Scientist: The target is the ATP-dependent Clp protease adaptor ClpS from a Phycisphaerales bacterium: MPQDNESMPIDPPSFEESNETATATPELVEPIMDRLPPYAVLLHNDEVTDMLDVIETITDVTPLNRHRAVEVMLEAHMQGVSLVLTTHRELAELYMEQFESKGLTVTIEPAR

The starting nanobody, numbered sequentially, is: QVQLVESGGGSVQAGGSLRLSCAASGSLSNIINFGWFRQAPGKEREGVAALSTEYDVAYYANSVKGRFTVSLDNAKNTVYLQMNSLKPEDTALYYCAAVEPSDDGSYFRSGPDYWGQGTQVTVSA

Modelled complex:
Amino acid sequence: MPQDNESMPIDPPSFEESNETATATPELVEPIMDRLPPYAVLLHNDEVTDMLDVIETITDVTPLNRHRAVEVMLEAHMQGVSLVLTTHRELAELYMEQFESKGLTVTIEPAR
Amino acid sequence: QVQLVESGGGSVQAGGSLRLSCAASGSLSNIINFGWFRQAPGKEREGVAALSTEYDVAYYANSVKGRFTVSLDNAKNTVYLQMNSLKPEDTALYYCAAVEPSDDGSYFRSGPDYWGQGTQVTVSA
């Protein structure tokens, strides 16, 4: 007896989302926020913070790796401002506070 | 203490390529970043590309990403900006710039510590 009994059938009868259009609300029927809008965390160039401290702070506070942290630092230096990351408002506010506690100037704004 | 001299500018038609060179002299062991800036007539100077020498990481402005490449030749103390797929909007005076750390690192600031005199790039439609 071969035990090759369909060990892995592909089961997407492509139709099975089916005709539940009656329930197909667009992604979000109302701006009732079941999900929070994203916020951009922006690092601003300043004249008092050591570039090495900027890199270390980014890697300590955020999940960005060192390469991304250097890119963010270079962008802030070259352009005056850099997008560090985008996240939910409450976490963005926490990031802003953590950066400010290390002497960095960070703002948040709704992401587009 | 550090002097920067750009060369390689010129006129080219859209779609063409140029390579800018920035020869650096003086005490280069303290330089941590090199940058390329440009200024078009009637516009403010803007950052184009930067290279961190310590981490070997490059940054590019969105308007040039994928078309421009910054590099450093340590043997010649020369920073290059390879510019491909040039557009008329790239017409500007291009400056090489360098950042020297202060004591234990350079601070964020509005500008680098050293600037070259600039080299003109003109891109015809």

Colleague: All structures and binding outcomes here are computed predictions, not assay measurements.

Scientist: The first round mutates the binder with Asn33Val/Ser106Gly. Asn33 in CDR1 grazes the target's Met51, Met73 and Leu74, and Ser106 in CDR3 grazes its Asp50. Plainly, does this help or harm predicted binding?

Colleague: It helps, and becomes the template we build on. Val33 packs against the target's Met51 and Leu74, Gly106 brushes its Thr49, and the binder's Phe108 reaches its Ala76. Valine plausibly suits that greasy patch better than asparagine, though either mutation could be responsible.

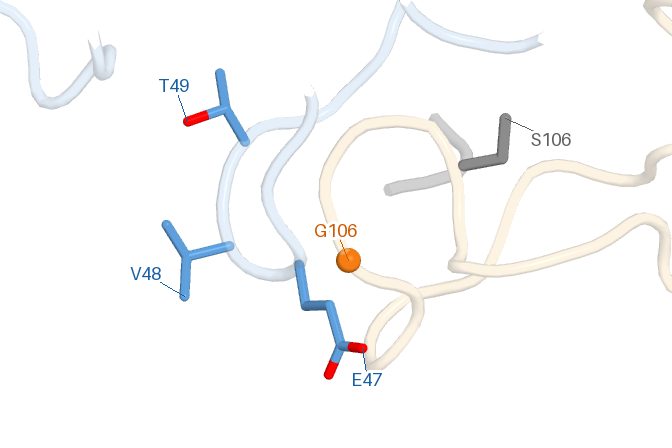
Ser106Gly near the target's Glu47, Val48 and Thr49, with the old binder overlaid on the new pose, old side chains gray, new orange and target residues blue. Only one of the repeated predictions is pictured each time, with dashes for its possible hydrogen bonds; only those that persist from model to model count as bonds in the text.

Scientist: Next is Ser52Leu/Tyr55Phe/Val99Lys. In CDR2, Ser52 skims the target's Val70 and Leu74, while Tyr55 rests on its Leu52, Ile55, Arg66 and Val70. Val99 in CDR3 contacts its Met51. Would this likely compromise the hold?

Colleague: Yes, the predicted hold loosens, so the template stays. The new leucine meets the target's Val70, Met73 and Leu74, but Phe55 keeps only Arg66, and Lys99 merely grazes His77. The lost packing may outweigh the gain.

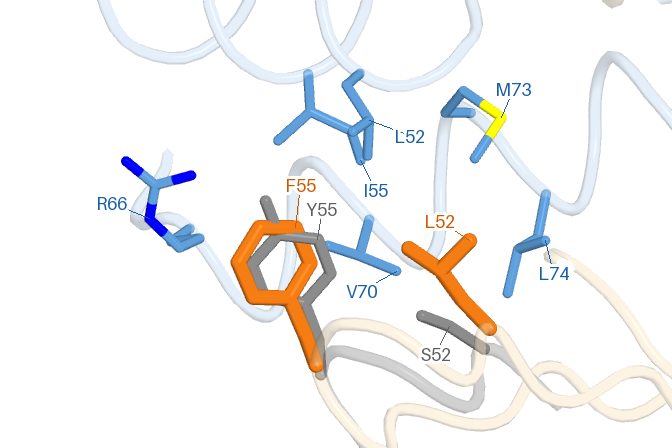
Tyr55Phe/Ser52Leu with the target's Leu52, Ile55, Arg66, Val70, Met73 and Leu74.

Scientist: Does Val33Gly/Ser52Thr/Ala58Gly give the target a stronger partner? Val33 sits on the target's Met51 and Leu74, Ser52 skims its Val70 and Leu74, and Ala58 in CDR2 brushes its Glu71 and Leu74.

Colleague: No, a far weaker one is predicted. Thr52 leans on the target's Leu74, but neither glycine keeps steady contact. Removing those side chains probably sacrifices hydrophobic packing and loosens the backbone.

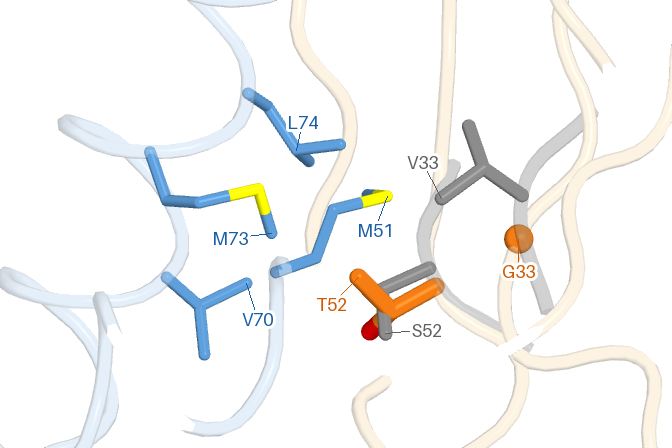
Ser52Thr/Val33Gly with the target's Met51, Val70, Met73 and Leu74.

Scientist: Take Ser52Leu/Gly106Gln, where the serine lightly touches the target's Val70 and Leu74, and the glycine its Thr49. Help or harm?

Colleague: Harm, by the prediction. The leucine packs on both residues and Gln106 grazes the target's Asp50 and Met51, but the binder's Val57 loses the target's Glu71, and Val99 loses its Met51. Added bulk may displace neighbors.

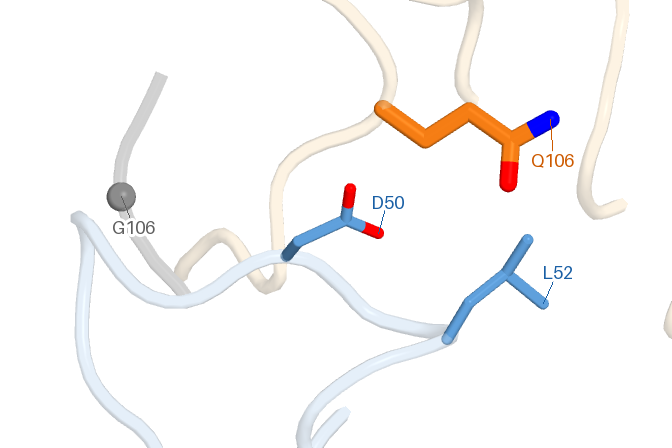
Gly106Gln near the target's Asp50 and Leu52, with the old binder overlaid on the new pose.

Scientist: Would Ile32Trp/Val33Met/Ala58Asp compromise the hold? Ile32 in CDR1 just reaches the target's Met51, Val33 contacts its Met51 and Leu74, and Ala58 brushes its Glu71 and Leu74.

Colleague: Yes, the modelled hold is much weaker. Trp32 packs on the target's Met51 and Met73, while Met33 keeps only Leu74. Asp58 brings a negative charge near the target's Glu71. Crowding or repulsion could be at fault.

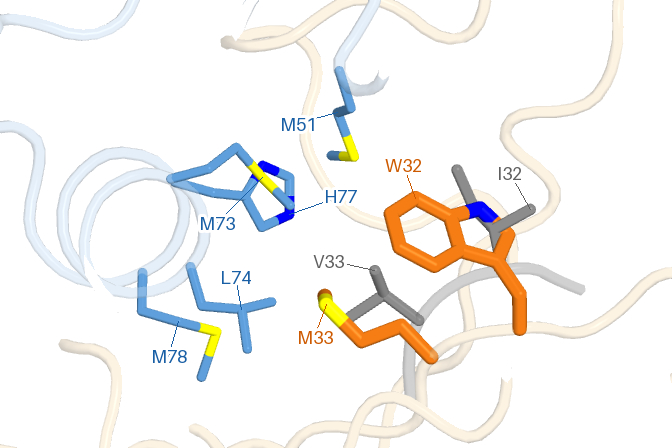
Val33Met/Ile32Trp with the target's Met51, Met73, Leu74, His77 and Met78.

Scientist: Val99Glu/Pro101Arg/Gly105Lys is all in CDR3. Val99 rests on the target's Met51, and the others have no steady contact. Is this a stronger partner?

Colleague: Yes, it is predicted to be stronger and becomes the template. Glu99 hydrogen-bonds to the target's His77. Arg101 forms a salt bridge with its Asp50 and packs on its Leu52, and Lys105 grazes Asp50. The binder's Phe108 gains the target's Leu104, though Val33 loses its Leu74. Positive charge probably suits this acidic loop of the target, but no mutation is tested alone.

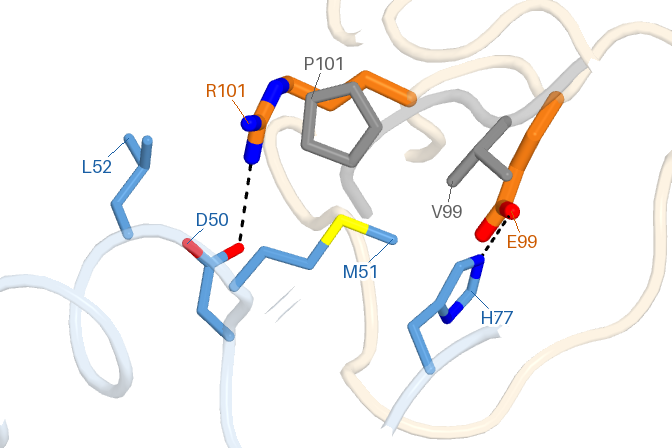
Val99Glu/Pro101Arg with the target's Asp50, Met51, Leu52 and His77.

Scientist: In this template, Ile32 packs on the target's Met51, Ser52 on its Leu74, and Glu54 in CDR2 skims its Leu52. Does Ile32Glu/Ser52Leu/Glu54Ile help or harm?

Colleague: It harms predicted binding, so the template stands. Glu32 and Ile54 keep the old contacts, and the leucine adds the target's Val70. But the binder's Arg101 loses its salt bridge and packing, and its framework Gly47 loses a backbone hydrogen bond to the target's Gln79. The fit seems disturbed beyond the mutated sites.

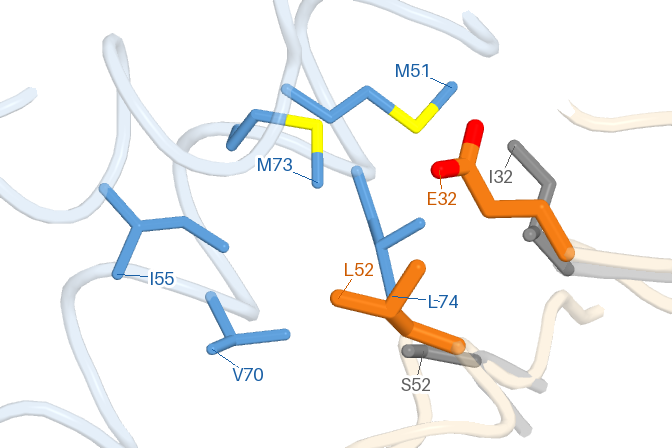
Ser52Leu/Ile32Glu with the target's Met51, Ile55, Val70, Met73 and Leu74.

Scientist: Would Ile32Glu/Ser52Leu alone, replacing the same contacts with the target's Met51 and Leu74, compromise the hold?

Colleague: Yes, severely in the prediction. Glu32 sits close to the target's Asp50, where like charges probably repel, and the binder's Gly47 again loses its hydrogen bond. Comparing these rounds suggests Glu54Ile softens the damage, perhaps by removing a negative charge.

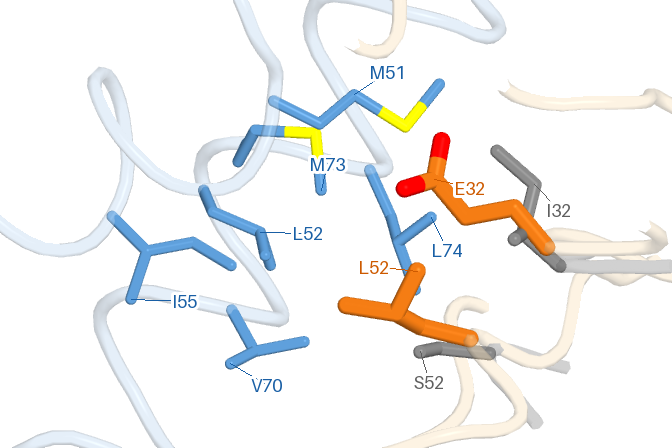
Ser52Leu/Ile32Glu with the target's Met51, Leu52, Ile55, Val70, Met73 and Leu74.

Scientist: Does Asn30Ser/Lys105Gly/Ser110Phe make a stronger partner? Asn30 in CDR1 has no steady contact, Lys105 grazes the target's Asp50, and Ser110 in CDR3 its His77.

Colleague: No, it is expected to be weaker. Phe110 packs on the target's His77 and Met78, but the binder's Glu99 loses its hydrogen bond and Arg101 its salt bridge. The new packing apparently fails to repay those polar links.

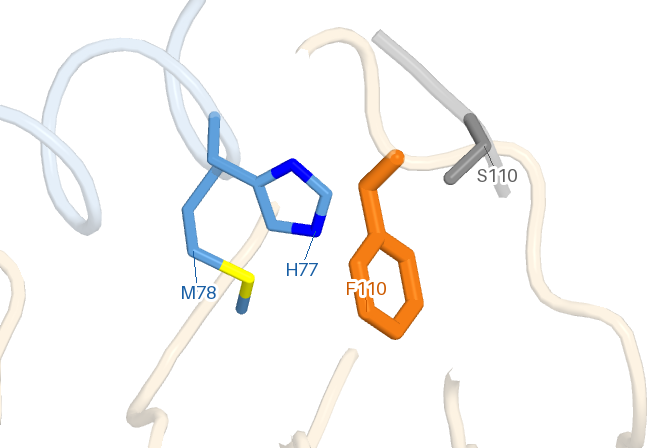
Ser110Phe with the target's His77 and Met78.

Scientist: Now Tyr55Asn/Tyr59His/Arg109Tyr. Tyr55 covers the target's Leu52, Ile55, Arg66 and Val70. Tyr59 in CDR2 lies on its Leu74, Glu75, Met78 and Gln79, hydrogen-bonding to Gln79. Arg109 in CDR3 lies along its Asn45, Asp46 and Glu47, with a backbone hydrogen bond to Asp46 and a salt bridge to Glu47. Help or harm?

Colleague: Great harm is predicted, and the binder cannot be placed with confidence. Shrinking both tyrosines while removing the positive charge probably strips away too many anchors at once.

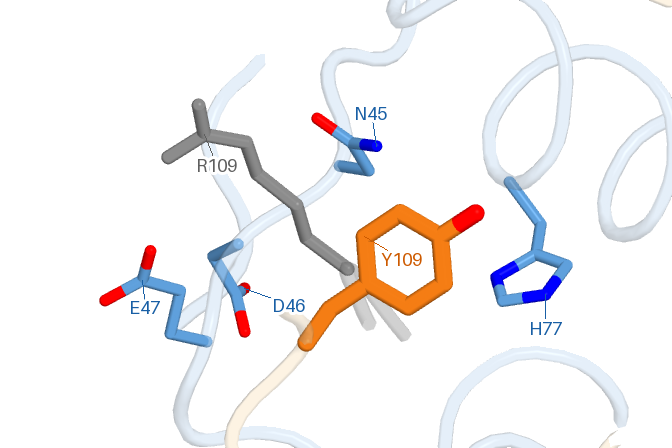
Arg109Tyr overlaid on the earlier pose, with the target's Asn45, Asp46, Glu47 and His77.

Scientist: Would Leu28Ile/Lys105Gly compromise the hold? Leu28 in CDR1 makes no lasting contact, and Lys105 only brushes the target's Asp50.

Colleague: Yes, it likely would. Neither new residue touches the target steadily, yet the binder's Arg101 lets go of the target's Asp50 and Leu52. Lys105 may support CDR3 through charge or loop shape.

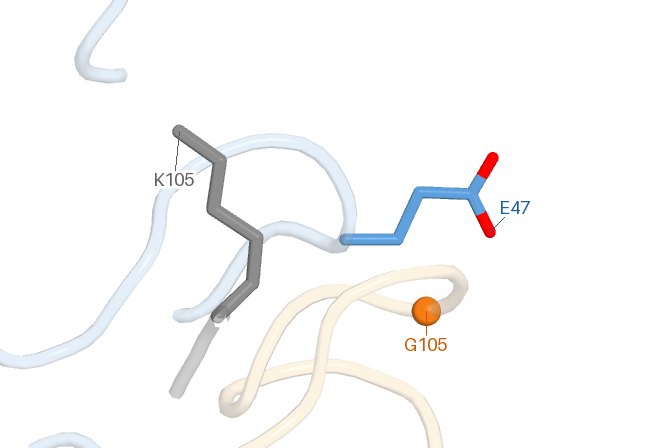
Lys105Gly near the target's Glu47, with the old binder overlaid on the new pose.

Scientist: With Ile32 on the target's Met51 and Ser110 skimming its His77, is Ile32Glu/Ser110Phe a stronger partner?

Colleague: No, it is modelled as far weaker. Glu32 keeps the target's Met51, and Phe110 packs on its His77 and Met78, adding a backbone hydrogen bond to His77. However, Arg101 loses its salt bridge, and both it and Tyr55 leave the target's Leu52. Again, an acid at the binder's position 32 looks unwelcome.

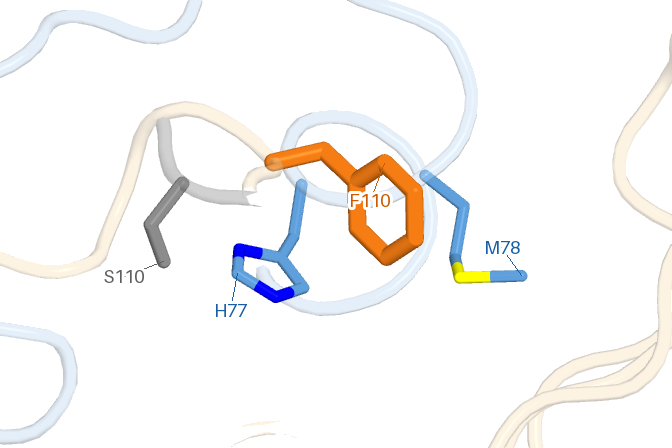
Ser110Phe with the target's His77 and Met78.

Scientist: Does Ile32Pro/Val57Ile/Ser110Asp help or harm? Ile32 contacts the target's Met51, Val57 in CDR2 its His67, Val70 and Glu71, and Ser110 grazes its His77.

Colleague: It is predicted to harm. Pro32 keeps its contact, but Ile57 loses the target's Glu71, and Asp110 approaches its Glu47. The binder's Gly106 also loses its backbone hydrogen bonds. Repulsion between the acids may unsettle CDR3.

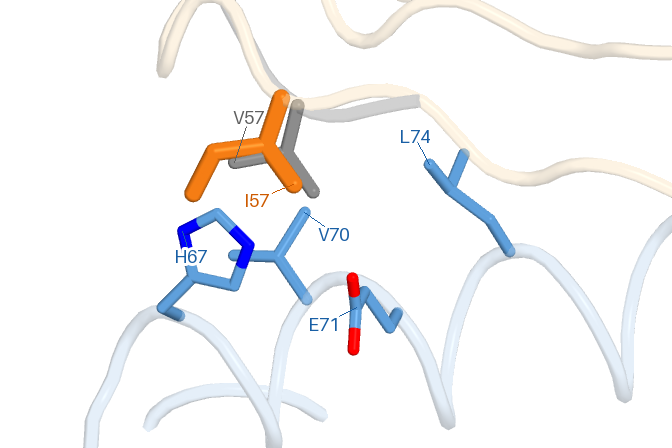
Val57Ile with the target's His67, Val70, Glu71 and Leu74.

Scientist: Would Ser52Asp/Tyr55Gln/Arg101Gln compromise the hold? Ser52 rests on the target's Leu74, Tyr55 spans its Leu52, Ile55, Arg66 and Val70, and Arg101 engages its Asp50 and Leu52.

Colleague: Yes, the predicted hold weakens drastically, and no reliable pose emerges. Likely costs are placing a charge against leucine, losing the aromatic ring and giving up the salt bridge.

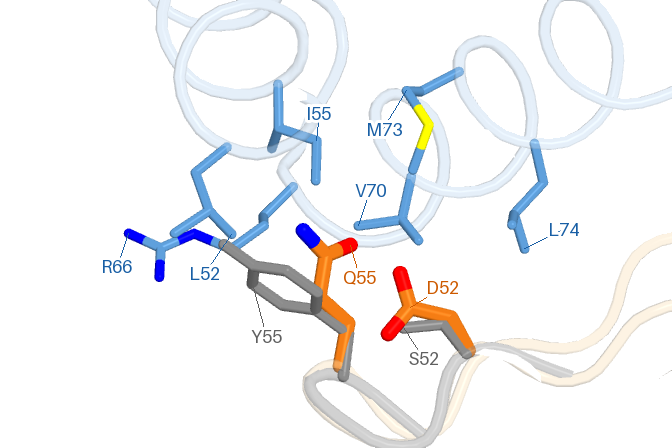
Tyr55Gln/Ser52Asp overlaid on the earlier pose, with the target's Leu52, Ile55, Arg66, Val70, Met73 and Leu74.

Scientist: In CDR3, Asp103 has no steady contact and Lys105 brushes the target's Asp50. Does Asp103Pro/Lys105Gly give a stronger partner?

Colleague: No, a weaker one in the prediction. The mutated sites' contacts hardly change, but the binder's Gly106 loses its hydrogen bond to the target's Asp50, and Phe108 loses its His44. Altered loop shape could explain it.

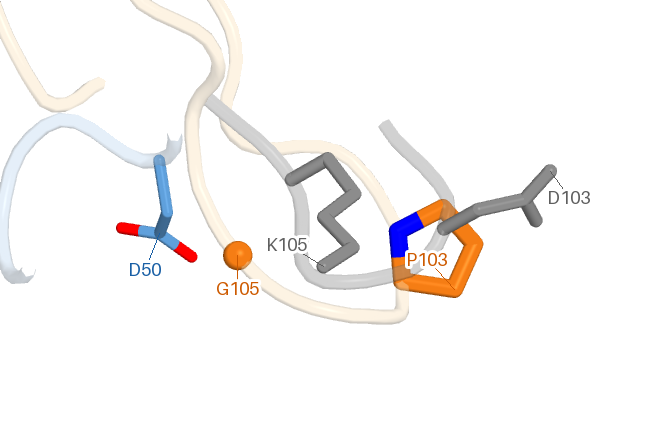
Lys105Gly/Asp103Pro with the target's Asp50.

Scientist: Tyr55 sits on the target's Leu52, Ile55, Arg66 and Val70, and Gly106's backbone hydrogen-bonds to its Asp50 and Met51. Does Tyr55Trp/Gly106Arg help or harm?

Colleague: It harms computed binding. Trp55 trades the target's Arg66 for Met73, while Arg106 loses those hydrogen bonds and only grazes its Thr49. Glycine probably lets the loop approach more closely.

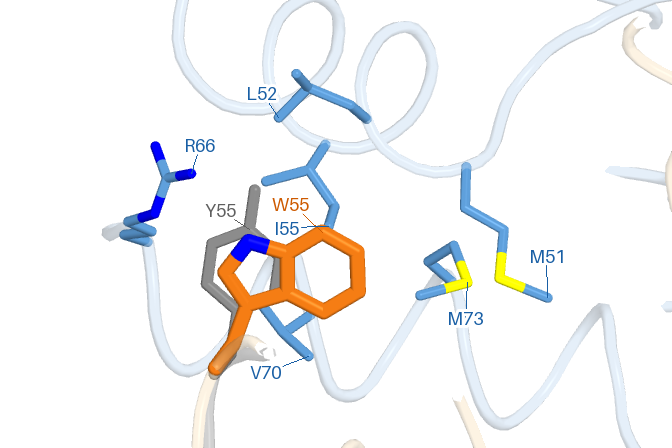
Tyr55Trp with the target's Met51, Leu52, Ile55, Arg66, Val70 and Met73.

Scientist: Which design comes out best overall?

Colleague: The template carrying Asn33Val/Val99Glu/Pro101Arg/Gly105Lys/Ser106Gly. It is predicted to bind far better than the start, with a confidently modelled interface: QVQLVESGGGSVQAGGSLRLSCAASGSLSNIIVFGWFRQAPGKEREGVAALSTEYDVAYYANSVKGRFTVSLDNAKNTVYLQMNSLKPEDTALYYCAAEERSDDKGYFRSGPDYWGQGTQVTVSA

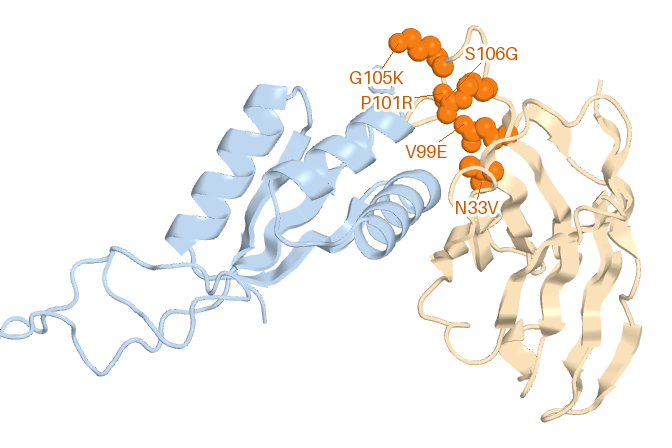
The final complex, with the target pale blue, the binder pale orange and side chains that differ from the start as orange spheres.

Scientist: What does this target want from a binder?

Colleague: The predictions favor hydrophobic packing on its helices and complementary charge along its acidic loop, though the mutations come in groups, so individual preferences are inferred.

On the helices, the binder's Ile32 and Val33 supply compact nonpolar side chains for the target's Met51. Tyr55, Val57 and Tyr59 cover the surface from the target's Arg66 to Gln79, while framework Phe37 and CDR2 Ala50 meet its Met78.

In CDR3, Phe108 is a broad aromatic anchor among the target's Leu43, Val54, Met73, Ala76 and Leu104, and Tyr107 rests on its Glu47 and Val48. Arg101 and Arg109 pair with the target's Asp50 and Glu47, and Glu99 hydrogen-bonds to its His77. The predictions also favor keeping the binder's Lys105 and its small Ser52 and Gly106.

They disfavor acids at the binder's positions 32 and 110, replacing Tyr55, and extra bulk at 52, 106 or 110, where local gains tend to come with losses elsewhere in the interface.